The binder covers a largely hydrophobic surface on HU, a bacterial DNA-binding protein, spanning helices, strands and a loop that carries a tryptophan. It is a 92-residue minibinder that meets this surface with three helices.

Target sequence: MKKLDFIKALANQLSMGQDVTGKFLDGAISLISSELKKGEEINITWFGVFKVSNRAARNGINPKTKEAIKIPASKSPAFKAWKTFKEAIK

Starting binder: DEIDKAFPFLVKKSDKVIKKLEKNPGKRKLLVELITIFIELVMILIKVQKEAASSSDDDSSSSSSARRTARIAEIKKYIASLAEIIVKYIDQ

Here is the predicted structure of the unmutated complex.
Amino acid sequence: MKKLDFIKALANQLSMGQDVTGKFLDGAISLISSELKKGEEINITWFGVFKVSNRAARNGINPKTKEAIKIPASKSPAFKAWKTFKEAIK
Amino acid sequence: DEIDKAFPFLVKKSDKVIKKLEKNPGKRKLLVELITIFIELVMILIKVQKEAASSSDDDSSSSSSARRTARIAEIKKYIASLAEIIVKYIDQ
Repeated sequence: MKKLDFIKALANQLSMGQDVTGKFLDGAISLISSELKKGEEINITWFGVFKVSNRAARNGINPKTKEAIKIPASKSPAFKAWKTFKEAIK
Repeated sequence: DEIDKAFPFLVKKSDKVIKKLEKNPGKRKLLVELITIFIELVMILIKVQKEAASSSDDDSSSSSSARRTARIAEIKKYIASLAEIIVKYIDQ
């Protein structure tokens, strides 16, 4: 399912205009991104938690040169589903 | 049902946040809070719709079926109105 198909399905399910639904989705994604950039979490009851996942620096091997390298610490966005959401998709 | 009791609470909570947002239209934290409540209301709607579909064979009362239909319509109407308010302030 592509983004446009998702917007159409959501608009239909909620009996809302597609334009309003599209603007809502884009705005919600932008706001979630800005909160995570600030290091904040977004906990949504019965659904899940948007959060930042931190990975510690570690040692590795360059697969091309076979030499030891240091892999720096990194951040990535993550989502942890609530039990109620996990149950909803069974 | 505890999720059914959450609907009037979330309506009251969202109304308070909307009033604050009207006074502070650029305060993005209030928009995040409204989006959180919107998704919580959608989770309520999914639960209520799933229960209505499951109980159709067990429920012979027309007034009970009408109450379930009215509840779903009420939740959908509020969710749609909340989404329109959120979009209004996203463009600020």

All structures and outcomes here are computed predictions, unverified by experiment. Each mutant is made from, and compared with, the reference, meaning the best design so far. Substitutions are always in the binder.

## Mutant 1: I35V

Binder I35, in helix 2, rests against target A28 and L31. Hypothetically, would I35V make binding worse or better?

Result: Better, by prediction, and this mutant becomes the reference. V35 keeps only target A28, while binder L10 gains target W46. The smaller branched side chain may let the helix settle more comfortably.

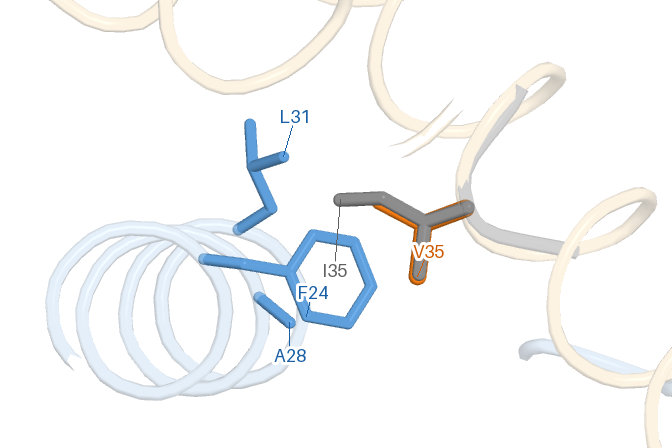
I35V beside target F24, A28 and L31, with the old side chain gray, the new one orange and target residues blue. Throughout, dashed lines are the polar contacts of just the one model drawn; only those that persist from model to model count as bonds in the text.

## Mutant 2: E40D

Binder E40, in helix 2, touches target T45 and W46 and hydrogen-bonds to the threonine's backbone and side chain. Plainly, does E40D help or harm binding?

Result: It harms predicted binding greatly. No reliable bound arrangement emerges. Aspartate may be too short to place its charge where the loop can satisfy it.

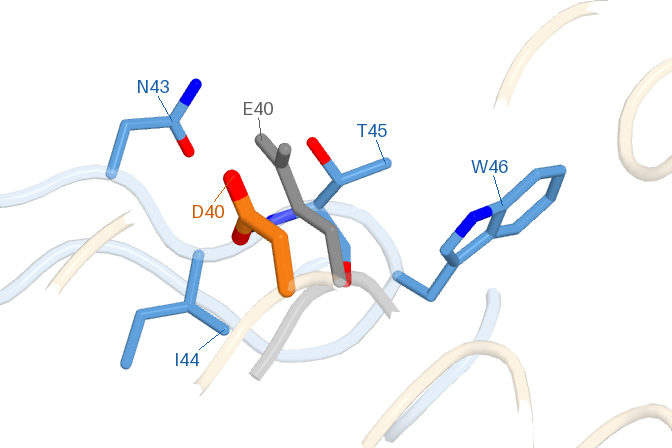
E40D near target I44, T45 and W46.

## Mutant 3: K76L

Binder K76, in helix 3, hydrogen-bonds to the backbone of target Q13. With K76L, does the binder become less sticky?

Result: No, about equally sticky in the model, so the reference stands. Leucine only grazes target Q13 and L14, and binder I3 replaces L10 against target W46. The hydrogen bond seems dispensable.

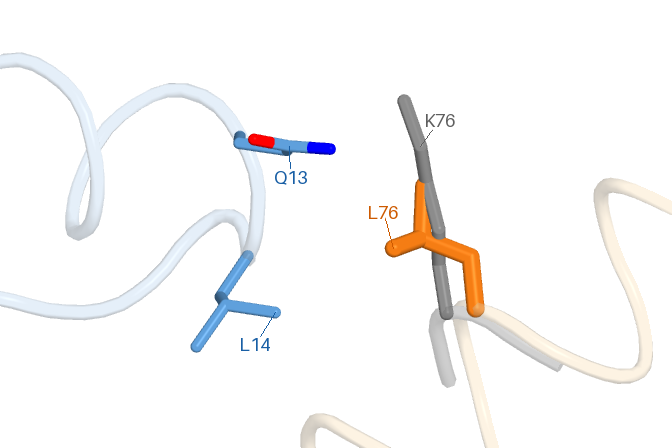
K76L beside target Q13 and L14.

## Mutant 4: T36I

Binder T36, in helix 2, lies against target I44 on a strand. Is T36I a gain or a loss for binding?

Result: Seemingly neither; a predicted wash, and threonine stays. Isoleucine also reaches target I42, while binder L10 leaves target W46. Extra hydrophobic contact here apparently adds little.

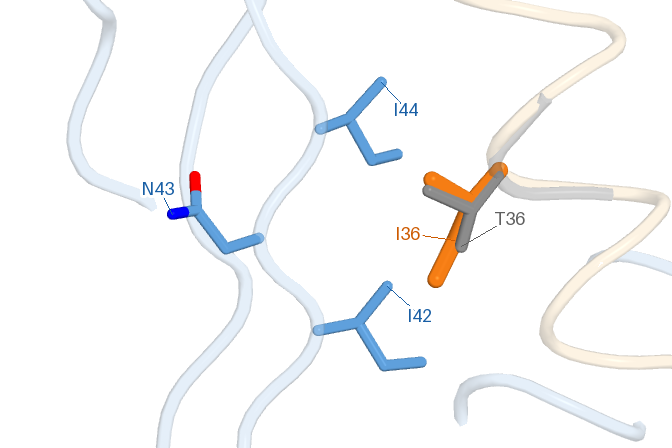
T36I against target I42, N43 and I44.

## Mutant 5: I39P

Binder I39, in helix 2, nestles against target I44 and F47. Does I39P raise, lower or preserve binding?

Result: It lowers computed binding sharply. Proline keeps only target I44, binder A6 and L10 lose target W46, and binder M43 loses target F85. Proline probably distorts the helix, and new contacts from binder V35 and V42 do not compensate.

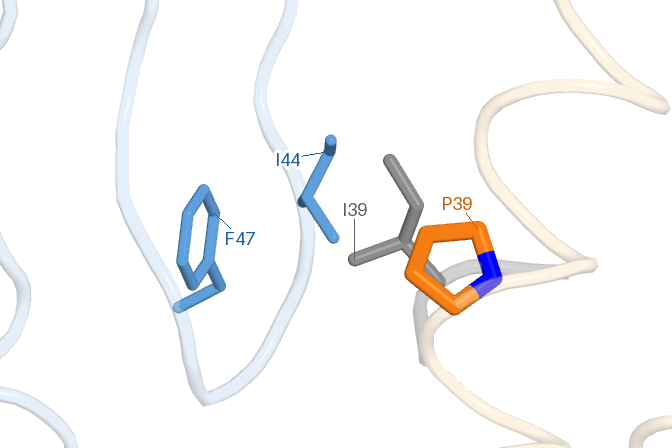
I39P facing target I44 and F47.

## Mutant 6: I90L

Binder I90, in helix 3, sits over target G27. How does I90L affect the bound state?

Result: The modelled bound state is about as stable as before, and isoleucine stays. Leucine touches target L31 as well as G27, and either shape seems to fit.

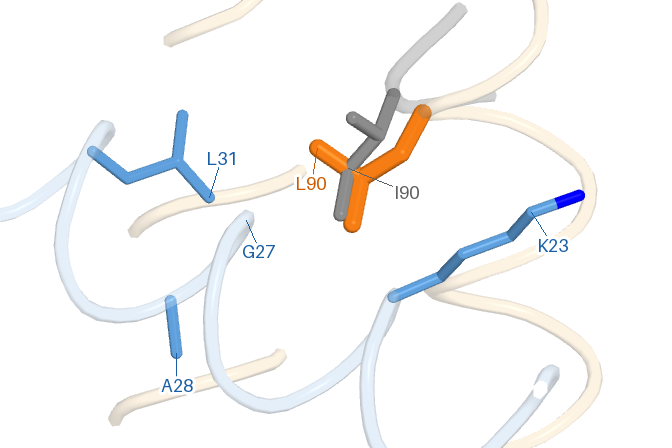
I90L near target G27 and L31.

## Mutant 7: T36W

Binder T36 contacts target I44. Hypothetically, would T36W make binding worse or better?

Result: Far worse, by prediction. The binder can no longer be placed with confidence, suggesting that the rigid indole finds no room against the strand.

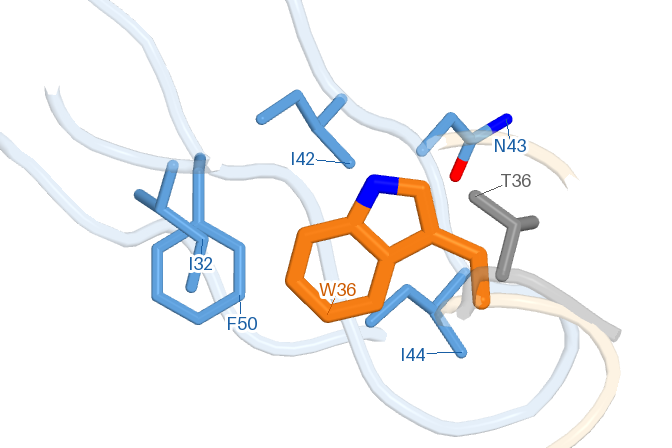
T36W among target I32, I42, I44 and F50.

## Mutant 8: E40S

Binder E40 hydrogen-bonds to target T45 and leans on target W46. Does E40S help or harm binding?

Result: Neither, really, in the model, so glutamate stays. Serine retains the bond to the target T45 backbone and the W46 contact. A small neutral hydroxyl apparently suffices where the short, charged aspartate does not.

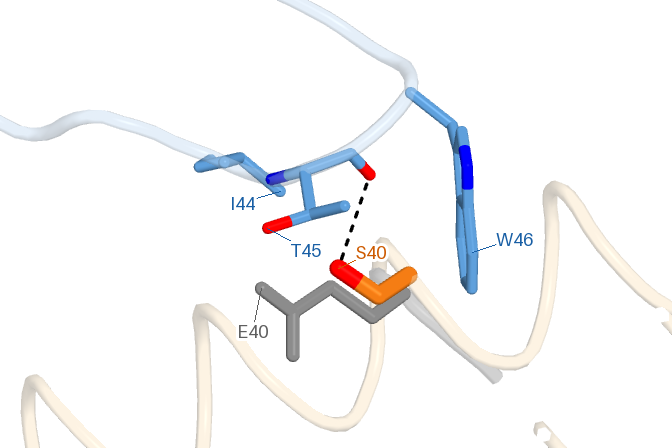
E40S beside target I44, T45 and W46.

## Mutant 9: V35A

Binder V35 rests on target A28. With V35A, does the binder become less sticky?

Result: Yes, it is predicted to be much less sticky, with no dependable placement. Although trimming isoleucine to valine is favored, alanine probably leaves this space underfilled.

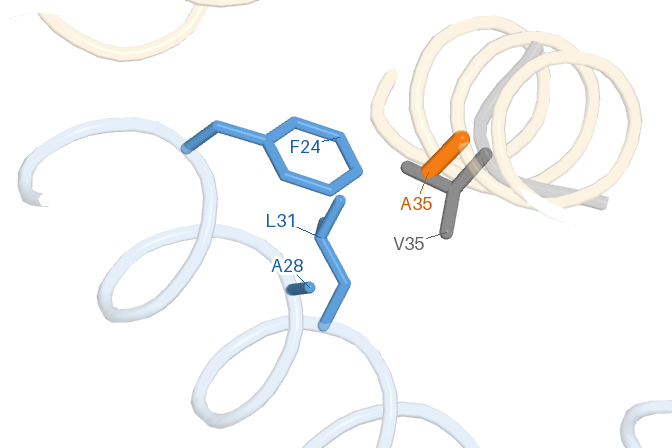
V35A facing target F24, A28 and L31.

## Mutant 10: L31F

Binder L31, in helix 2, meets the target's own L31. Is L31F a gain or a loss for binding?

Result: Seemingly a large loss, as computed. No convincing complex forms, perhaps because the broad ring cannot fit where the leucines meet.

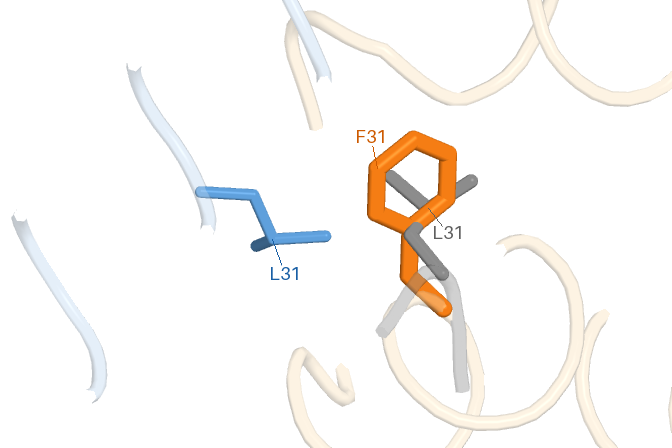
Binder L31F opposite target L31.

## Mutant 11: L45V

Binder L45, in helix 2, just brushes target L14. Does L45V raise, lower or preserve binding?

Result: It roughly preserves predicted binding and is not kept. Valine makes no lasting target contact, binder K50 gains a hydrogen bond to the target E87 backbone, and binder A6 leaves target W46. Position 45 appears peripheral.

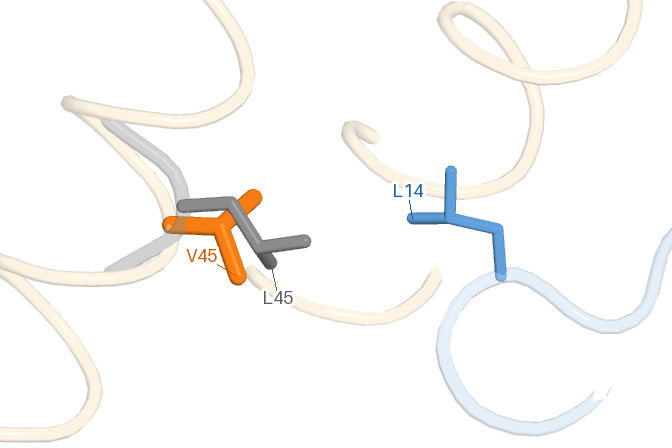
L45V near target L14.

## Mutant 12: V32N

Binder V32, in helix 2, is tucked against target L31 and E35. What is the impact of V32N on the bound state?

Result: The modelled bound state is strongly destabilised, and its geometry becomes uncertain. Burying a polar amide against leucine probably costs hydrogen bonds to water without replacing them.

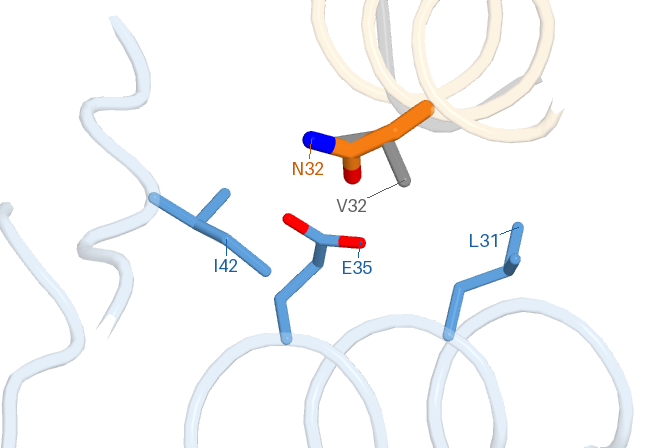
V32N among target L31, E35 and I42.

## Mutant 13: I86V

Binder I86, in helix 3, presses on target F24. Hypothetically, would I86V make binding worse or better?

Result: Better, by prediction, so I86V joins I35V in the reference. Valine still meets target F24, and binder I90 now reaches target L31. Less bulk may let helix 3 seat more closely.

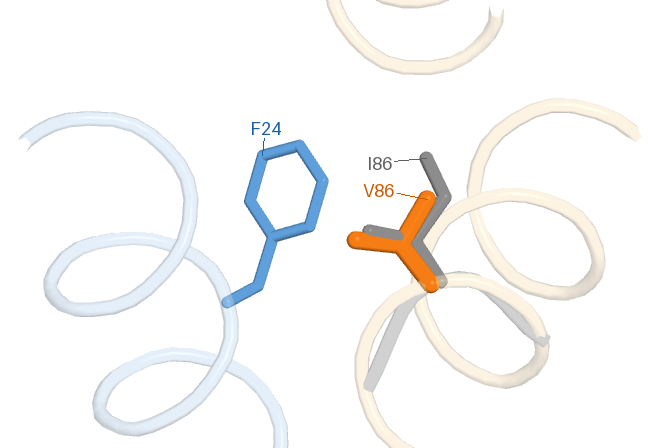
I86V against target F24.

## Mutant 14: T36K

Binder T36 lies beside target I44. Does T36K help or harm binding?

Result: Neither, really, as computed, and threonine stays. Lysine touches target I42 and I44 and hydrogen-bonds to the target N43 backbone. Its flexibility may let it fit where tryptophan cannot, though the added contacts bring no clear benefit.

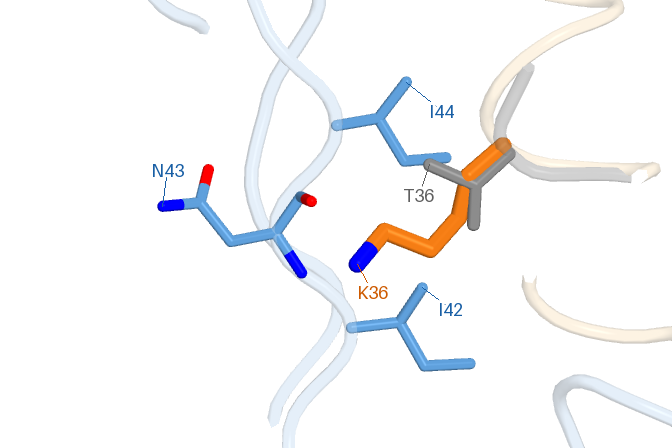
T36K alongside target I42, N43 and I44.

## Mutant 15: E40Y

Binder E40 contacts target I44, T45 and W46, hydrogen-bonding to the threonine. With E40Y, does the binder become less sticky?

Result: Yes, far less sticky in the model. Tyrosine touches only target T45, without hydrogen bonds. Binder A6 and L10 lose target W46, and binder I39 loses target F47, while new contacts form at target L14 and S15. The ring may lever the binder away from the tryptophan's loop.

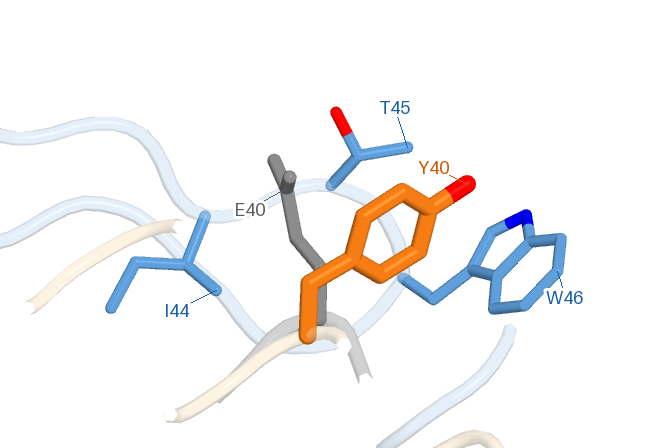
E40Y next to target I44, T45 and W46.

## Mutant 16: V87F

Binder V87, in helix 3, lies against target K23 and F24. Is V87F a gain or a loss for binding?

Result: Seemingly a heavy loss in predicted binding. No trustworthy arrangement is found, and phenylalanine is probably too large for the gap between the helices.

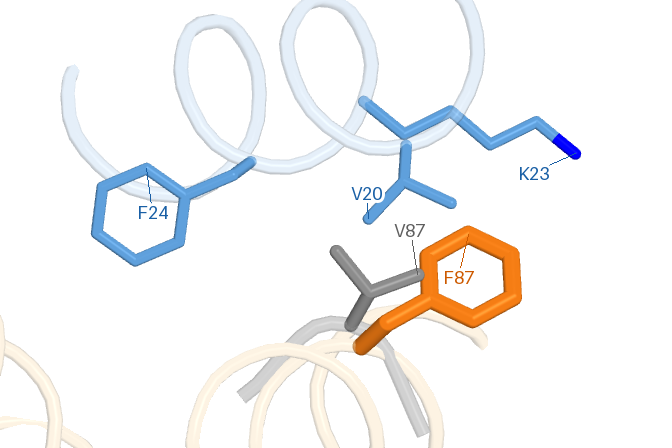
V87F near target V20, K23 and F24.

## Mutant 17: L31E

Binder L31 touches target L31. Does L31E raise, lower or preserve binding?

Result: It lowers predicted binding. Glutamate keeps the contact, and binder D91 gains a salt bridge to target K23. A charged side chain is likely a poorer partner for the target's leucine, even when it fits.

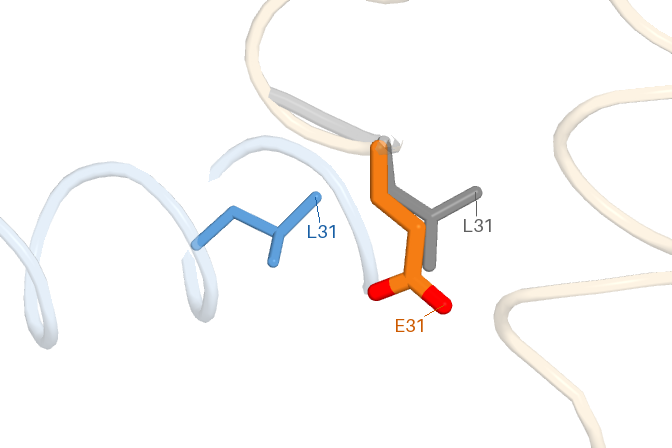
Binder L31E beside target L31.

## Mutant 18: A6R

Binder A6, in helix 1, sits against target W46. How does A6R affect the bound state?

Result: The bound state is predicted to be destabilised. Arginine still touches target W46, but binder L10 and E40 no longer do. The long side chain may crowd its neighbours off the ring.

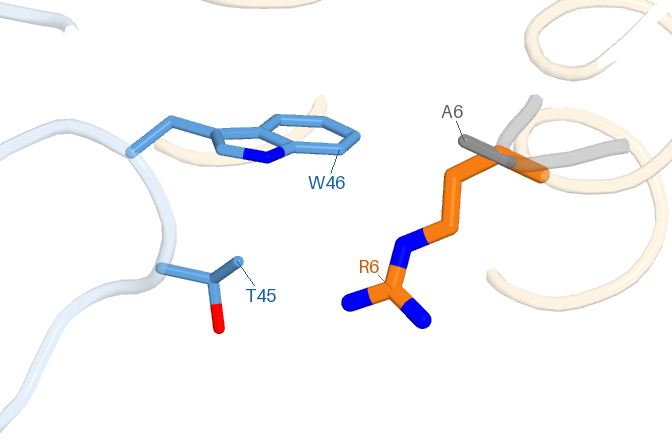
A6R near target T45 and W46.

## Mutant 19: Y78L

Binder Y78, in helix 3, has no consistent contact with the target. Hypothetically, would Y78L make binding worse or better?

Result: Better, by prediction, and this mutant becomes the reference. Leucine likewise stays off the target, while binder V42 gains target L14 and binder L10 loses target W46. These contacts do not clearly explain the improvement.

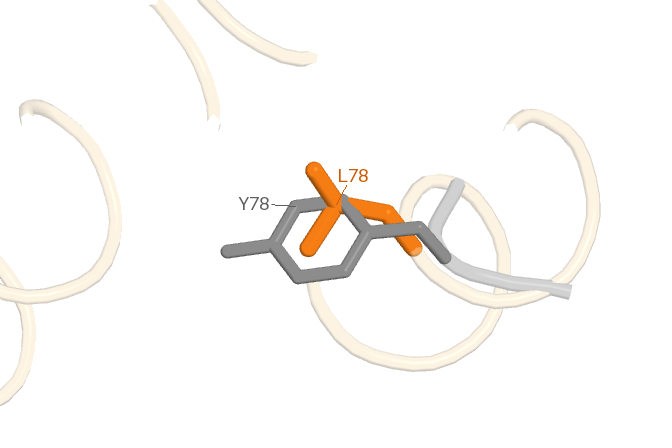
Y78L, with no target residue close enough to be drawn.

## What does this target want from a binder?

The best design is I35V+I86V+Y78L. It is predicted to bind far better than the starting binder, with a confidently modelled interface.

Final binder: DEIDKAFPFLVKKSDKVIKKLEKNPGKRKLLVELVTIFIELVMILIKVQKEAASSSDDDSSSSSSARRTARIAEIKKLIASLAEIVVKYIDQ

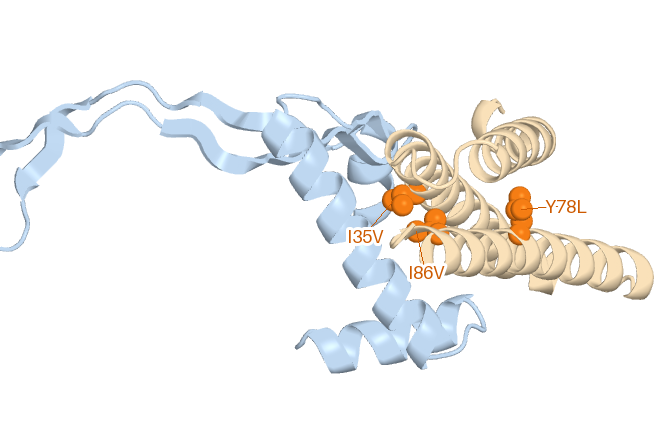
The whole final complex, with the target pale blue, the binder pale orange and the side chains of I35V+I86V+Y78L as orange spheres.

The predictions favor a closely fitted hydrophobic face. On binder helix 2, L31 and V32 cover target L31, V35 and F38 meet target F24, and I39 and M43 reach target F47. On helix 3, A83, V86 and V87 gather around target F24. Valine is preferred to isoleucine at binder positions 35 and 86, and alanine to arginine at position 6, beside target W46.

At binder position 40, the predictions favor a side chain that hydrogen-bonds to the target T45 backbone, as glutamate and serine do, while aspartate and tyrosine fare badly. Binder position 36 accepts threonine, isoleucine or lysine, and positions 45, 76 and 90 tolerate the substitutions tried. Leucine is favored over tyrosine at 78, so positions off the interface deserve attention too.

In the binder, the predictions argue against aromatic bulk at 31, 36 or 87, glutamate at 31, asparagine at 32, alanine at 35 and proline at 39. They appear to reward good fit more than added contacts.